User: The surface this nanobody covers spans helices, neighbouring strands and the C-terminal tail of a DUF6318 domain-containing protein from Micrococcaceae.

Target: MPKMPAKAKKHDLEGAAEFTKYYFELIEYTSVTNESKPISKVSSSDCELCDEAIIEPAKHNKEKGGWNTGGAFDLSISSAQKEGPDEVWVSFTYLQAGGQVYDPDKTVRTTLEETSTPVVGSFFLGWKDGWRVNSVEFPES

Starting nanobody: QVQLQESGGGLVQAGGSLRLSCAASGNISSTALMGWYRQAPGKEREFVAAITIFLMPDYADSVKGRFTISRDNAKNTVYLQMNSLKPEDTAVYYCASGNGRYWGQGTQVTVSS

Structure prediction before any mutation:
Amino acid sequence: MPKMPAKAKKHDLEGAAEFTKYYFELIEYTSVTNESKPISKVSSSDCELCDEAIIEPAKHNKEKGGWNTGGAFDLSISSAQKEGPDEVWVSFTYLQAGGQVYDPDKTVRTTLEETSTPVVGSFFLGWKDGWRVNSVEFPES
Amino acid sequence: QVQLQESGGGLVQAGGSLRLSCAASGNISSTALMGWYRQAPGKEREFVAAITIFLMPDYADSVKGRFTISRDNAKNTVYLQMNSLKPEDTAVYYCASGNGRYWGQGTQVTVSS
Repeated sequence: MPKMPAKAKKHDLEGAAEFTKYYFELIEYTSVTNESKPISKVSSSDCELCDEAIIEPAKHNKEKGGWNTGGAFDLSISSAQKEGPDEVWVSFTYLQAGGQVYDPDKTVRTTLEETSTPVVGSFFLGWKDGWRVNSVEFPES
Repeated sequence: QVQLQESGGGLVQAGGSLRLSCAASGNISSTALMGWYRQAPGKEREFVAAITIFLMPDYADSVKGRFTISRDNAKNTVYLQMNSLKPEDTAVYYCASGNGRYWGQGTQVTVSS
């Protein structure tokens, strides 16, 4: 399980950017293990995309058994912009490596294909005794 | 607003394969979760498979091992590779996003014995 680095615990723009990198490590951990509790602790209950795209799928897959390999992110932070004393907008691009999805009997059920084009997105972070992801946004195409 | 366009349905013999595609346009954040449902005559619409923008897949028990969902984020398109098809897979297959907030028009898949 990824541990939060000391830099990500700072209440400043560098901390927000480092927390964003840490959150992507948690997305990977969650997709590989289907353990959603660690990422849930740093996700706002109001983050619908966090729930729909990460937490609820992991809970559902954990109930069925199985696991994944791969899916590592190649993340680049584009900017971190203060929206208020406790709010930061972090913009990024990422590529995601391919991987394998396994059934409980250790057979490969499917292959996850890697991304070939960087995905652009943003986190809206809030600070309350540490950073949390309040929302995730992807620009319209 | 999100528009979903399915393609790839058709007629195939049992044991055969088909590949469905669903292209999404509009708000990409609303398509962070995309998937497939199906409805056979006289039955309720049922979940088939879904995949997130972070490539986390999920499958109904009835199709796992035979169907594979994948996603091309650059094209905002999801695919359903259907292998080892059975007559029981005959249905209209619907693309959906946002946990069923948006639906495509459906594409017919018919598997003959």

How do they meet?

Expert: CDR2 lies against a largely hydrophobic patch, CDR1 follows the tail, and CDR3 reaches an acidic helix. The structures and affinity changes are all computed, not measured. Numbering is sequential along each chain, not by antibody convention.

User: Round one is F54S/D58E/Y59F. Binder Phe54 nestles among target Ile27, Ile54, Phe73 and Tyr94, Asp58 pairs with target Lys64, and Tyr59 rests on target Arg109. What happens?

Expert: Predicted affinity is far lower than for the starting design, our reference until something beats it. No reliable pose emerges. Losing the aromatic ring at 54 is a plausible cause, though not isolated.

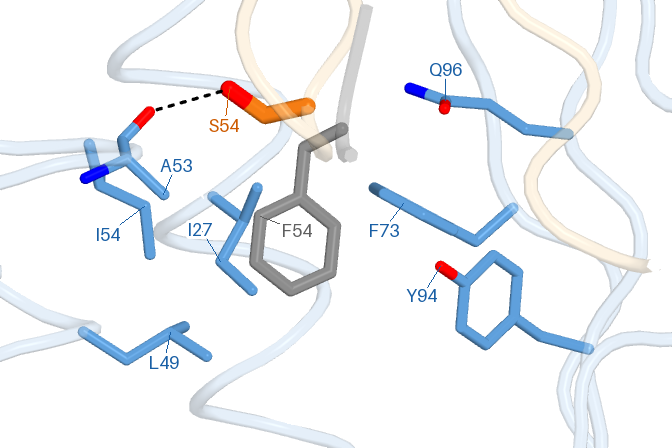
F54S near target Ile27, Phe73 and Tyr94, with the old side chain gray, the new orange and target residues blue. Only one of the repeated predictions is pictured each time, with dashes for its possible hydrogen bonds; the description keeps to bonds found in a majority of the models.

User: And S29A/L33V/F54N? Besides Phe54, this changes binder Ser29, hydrogen-bonded to target Phe138's backbone, and Leu33, which grazes target Glu52.

Expert: Again predicted affinity is much lower, with the placement uncertain. Polar asparagine probably suits the hydrophobic pocket poorly.

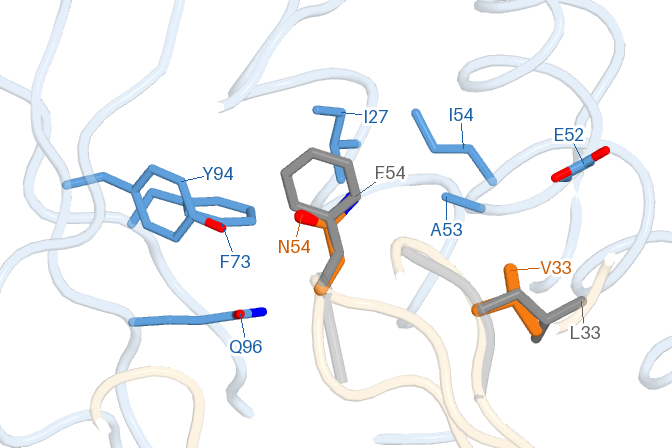
F54N/L33V laid onto the earlier pose, near target Glu52, Phe73 and Tyr94.

User: What about T52E alone? Binder Thr52 bonds to target Ala53's backbone and touches target Pro57.

Expert: It leaves predicted affinity far lower. There is no dependable pose, but a long, charged side chain may not fit so close to the helix.

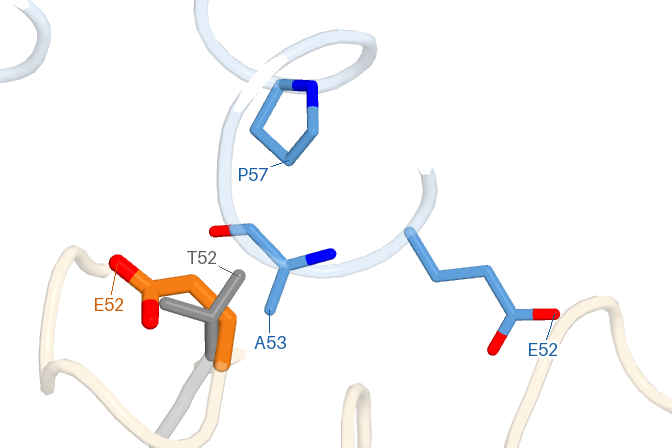
T52E with target Glu52, Ala53 and Pro57.

User: I28E replaces a binder residue lying along the target's tail, Phe138 to Ser141. Does it matter?

Expert: Predicted affinity is about the same, so the reference stays. Glu28 gives up target Phe138 and hydrogen-bonds to Ser141, perhaps an even trade.

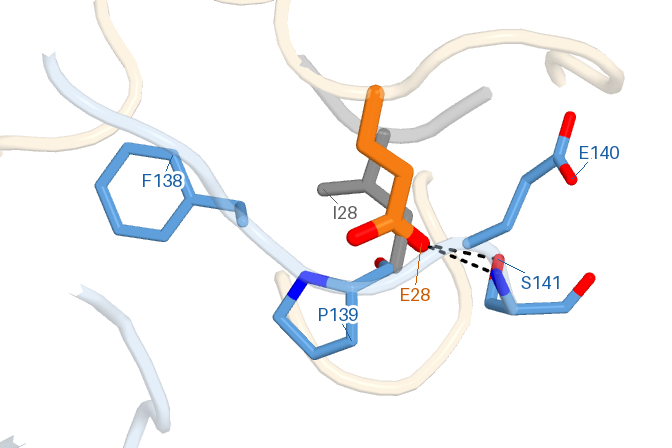
I28E beside target Phe138 through Ser141.

User: And L33F, where the binder's leucine only brushes target Glu52?

Expert: There is no real change in predicted affinity, and leucine stays. Phe33 reaches target Pro57, apparently to little benefit.

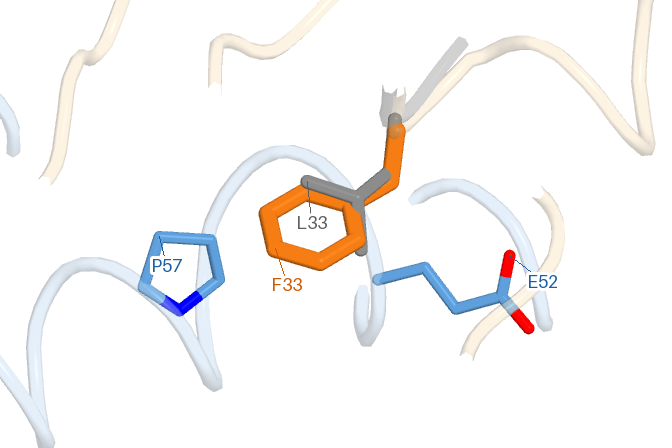
L33F with target Glu52 and Pro57.

User: Next is A32I/T52R/F54M/M56L. The old residues touch target Leu49, Ala53, the hydrophobic pocket and Ser31, respectively.

Expert: Predicted affinity is far lower, without a trustworthy pose. Crowding at 32 or 52, or losing the ring at 54, could each contribute.

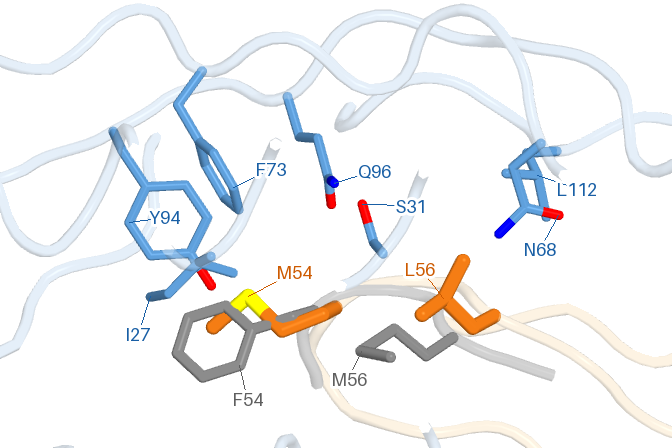
F54M/M56L near target Ile27, Ser31, Phe73 and Tyr94.

User: What of I53D/F54W/R101K? Binder Ile53, next to the pocket-filling Phe54, leans on target Phe138, and Arg101 pairs with target Glu52.

Expert: This gives much lower predicted affinity, and the contacts are unresolved. Tryptophan may be too large, and aspartate is an unlikely partner for a phenyl ring.

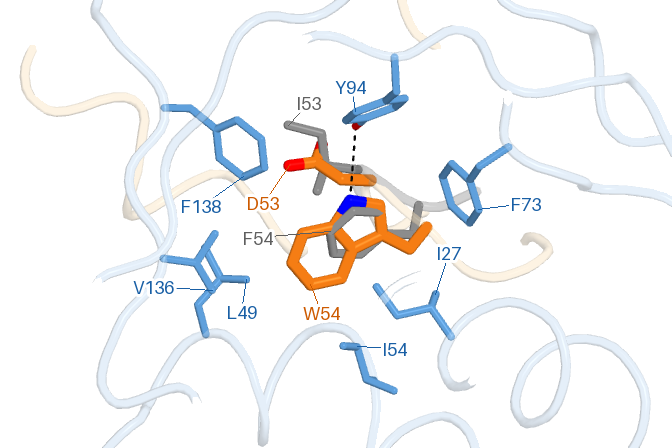
F54W/I53D near target Phe73, Tyr94 and Phe138.

User: And I53Y/M56W/D58S? These binder positions meet target Phe138, Ser31 and His60, respectively.

Expert: Predicted affinity is lower. With the pose uncertain, crowding by the larger aromatics is only a guess.

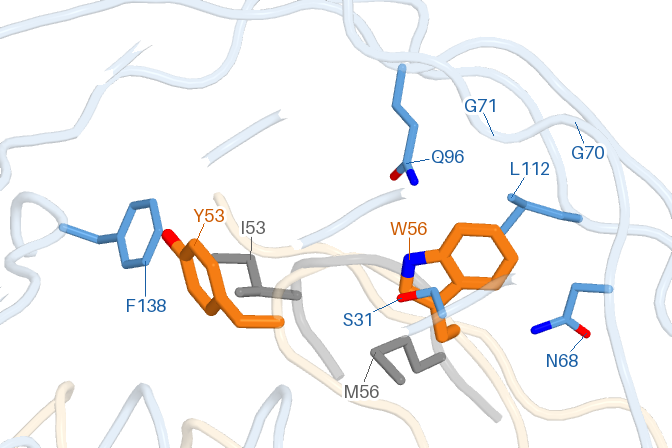
M56W/I53Y near target Ser31, Asn68 and Phe138.

User: A32G removes the binder methyl group at a contact with target Leu49. What follows?

Expert: Predicted affinity is higher, making this the reference. Gly32 only skims the target, but binder Arg101 gains a salt bridge to target Glu48, and binder Met56 and Pro57 add packing, while Ile28 and Tyr59 lose some. The smaller residue may let the loops resettle.

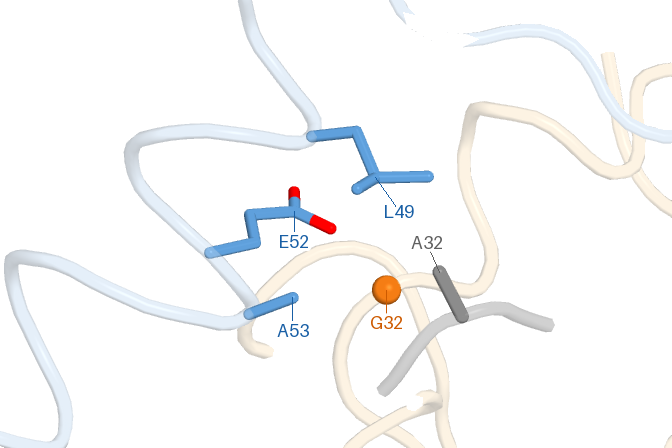
A32G with target Leu49, Glu52 and Ala53.

User: From there, L55I? Binder Leu55 now lightly touches target Gln96, Leu112, Glu113 and Thr115.

Expert: The result is lower predicted affinity. Ile55 rests against target Leu112, but the packing just gained by binder Met56 and Pro57 disappears. Branching nearer the backbone may shift the loop.

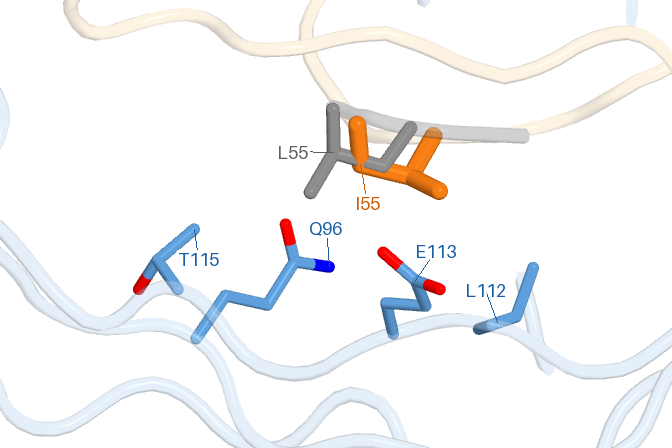
L55I with target Gln96, Leu112, Glu113 and Thr115.

User: How about I53V/L55G/N99R? Binder Ile53 contacts target Phe138, while Leu55 and Asn99 graze target Leu112 and Glu52.

Expert: Predicted affinity comes out lower. Val53 keeps target Phe138 and adds Leu49, Gly55 makes little contact, and Arg99 finds no stable partner. Glycine may loosen CDR2, though its effect is not isolated.

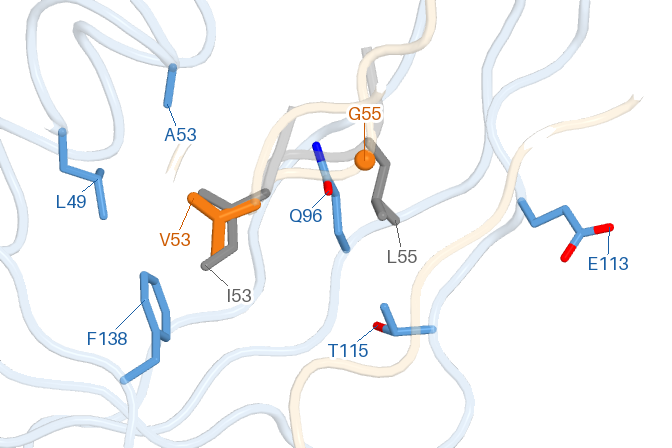
I53V/L55G near target Leu49, Gln96 and Phe138.

User: Then I28R/L33A/D58T? Binder Ile28 sits on target Phe138 and Glu140, Leu33 on target Glu52, and Asp58 bonds to target His60 and Lys64.

Expert: Predicted affinity is higher, and all three substitutions join the reference. Arg28 hydrogen-bonds to target Ser141 and Pro139's backbone, Ala33 retains target Glu52, and Thr58 lies against target Pro57 and His60. Binder Ile53 also gains a backbone bond to target Tyr94. Arginine plausibly suits the tail by combining packing with hydrogen bonding, but the credit cannot be divided.

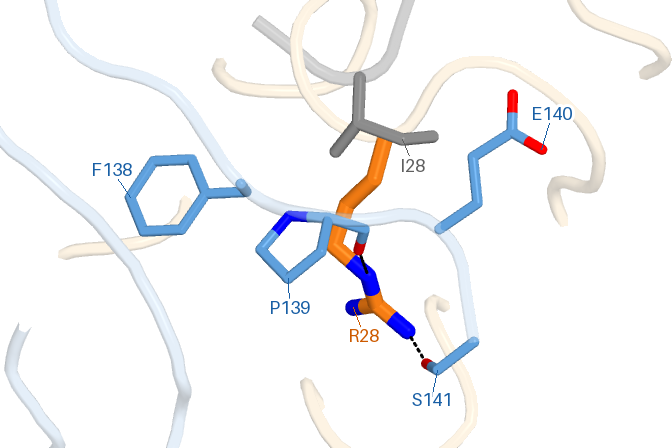
I28R beside target Phe138 through Ser141.

User: What does S29Y/M56L/N99S do? Binder Ser29 bonds to target Glu137 and Phe138, Met56 lies among target Thr30, Ser31, Ile54, Pro57 and Ala58, and Asn99 bonds to target Glu56.

Expert: It makes predicted affinity far lower. Those hydrogen bonds vanish, and Leu56 keeps only target Ser31 and Pro57. Tyrosine may displace CDR1, and leucine probably lacks methionine's reach.

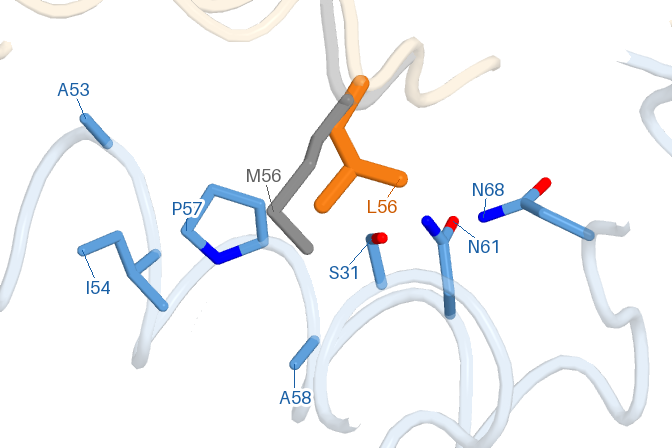
M56L near target Ser31, Ile54, Pro57 and Ala58.

User: And T52S/I53V/Y59E/N99R? The old residues hydrogen-bond to target Ala53, Tyr94, His60 and Glu56, respectively, the middle two through their backbones.

Expert: Higher predicted affinity makes this the new reference. The first three bonds persist, while Glu59 forms a salt bridge with target Arg109, and Arg99 with target Glu56. Matching charges likely helps, although Arg99 found no partner earlier, so its value may depend on context.

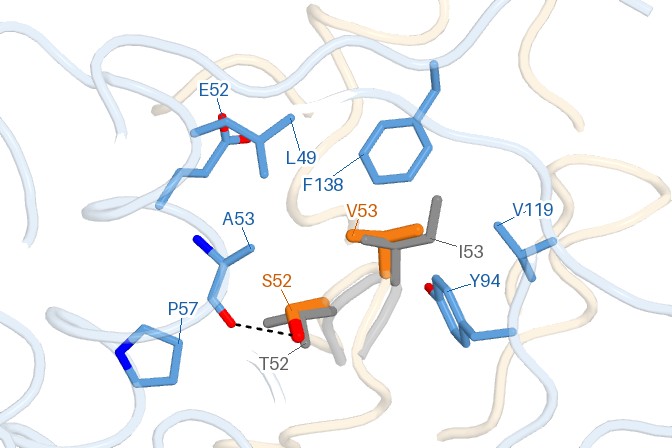
I53V/T52S near target Ala53, Tyr94 and Phe138.

User: What about G26A/G98L/R101N? The binder's glycines brush target Glu140 and Glu52, and Arg101 pairs with target Glu48.

Expert: Predicted affinity is lower. Ala26 and Leu98 add little, Asn101 has no lasting contact, and binder Ala33 loses a backbone bond to target Glu52. The missing salt bridge is a likely contributor.

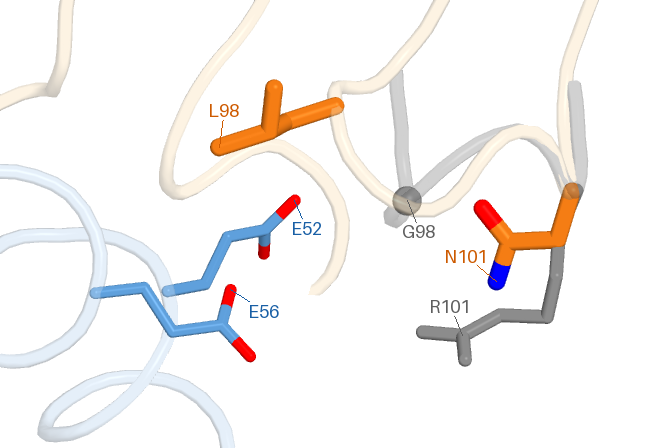
G98L/R101N near target Glu52 and Glu56, with the old binder laid onto the new pose.

User: And R28L/S29A/S52G? These binder side chains hydrogen-bond to target Ser141, Glu137 and Ala53, respectively.

Expert: Here predicted affinity is far lower. Leu28 and Gly52 lose steady contact, Ala29 merely rests on target Phe138, and backbone bonds from binder Ala33, Val53 and Glu59 disappear. The polar side chains may together hold the loops in register.

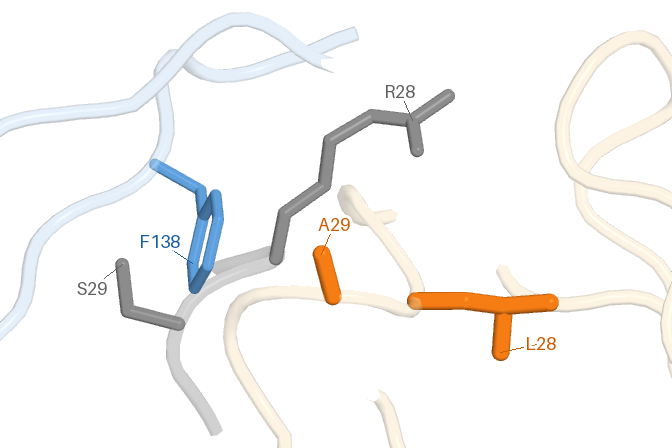
S29A/R28L near target Phe138, with the old binder laid onto the new pose.

User: Which design is best overall?

Expert: The one carrying I28R/A32G/L33A/T52S/I53V/D58T/Y59E/N99R, with a confidently modelled interface and far higher predicted affinity than the start.

Its sequence: QVQLQESGGGLVQAGGSLRLSCAASGNRSSTGAMGWYRQAPGKEREFVAAISVFLMPTEADSVKGRFTISRDNAKNTVYLQMNSLKPEDTAVYYCASGRGRYWGQGTQVTVSS

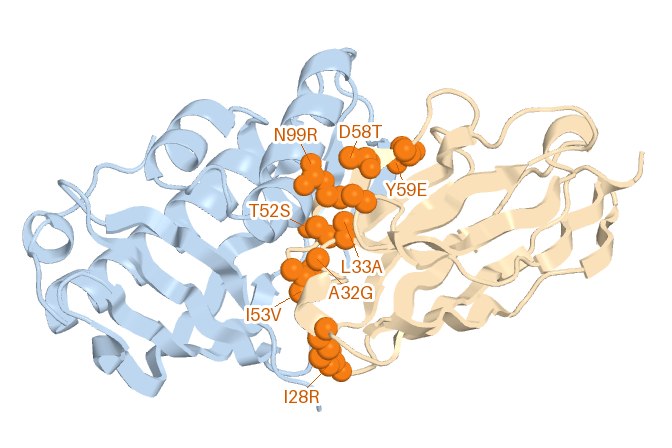
The final complex, target pale blue and binder pale orange, with side chains that differ from the start as orange spheres.

User: So what does this target want?

Expert: The predictions favor a hydrophobic CDR2 core, with binder Phe54 in the pocket, flexible Met56 against the helices, Leu55 retained and an aliphatic residue at 53. They favor glycine at 32, small hydroxyl side chains at 29 and 52, and Arg28 along the tail. At the edges they favor complementary charges: binder Glu59 for target Arg109, and binder Arg99 and Arg101 for target Glu56 and Glu48.

They disfavor glutamate at 52 and isoleucine at 55. Replacing Phe54, Met56, Ser29 or Arg101 also looks risky, though that evidence comes only from combined substitutions.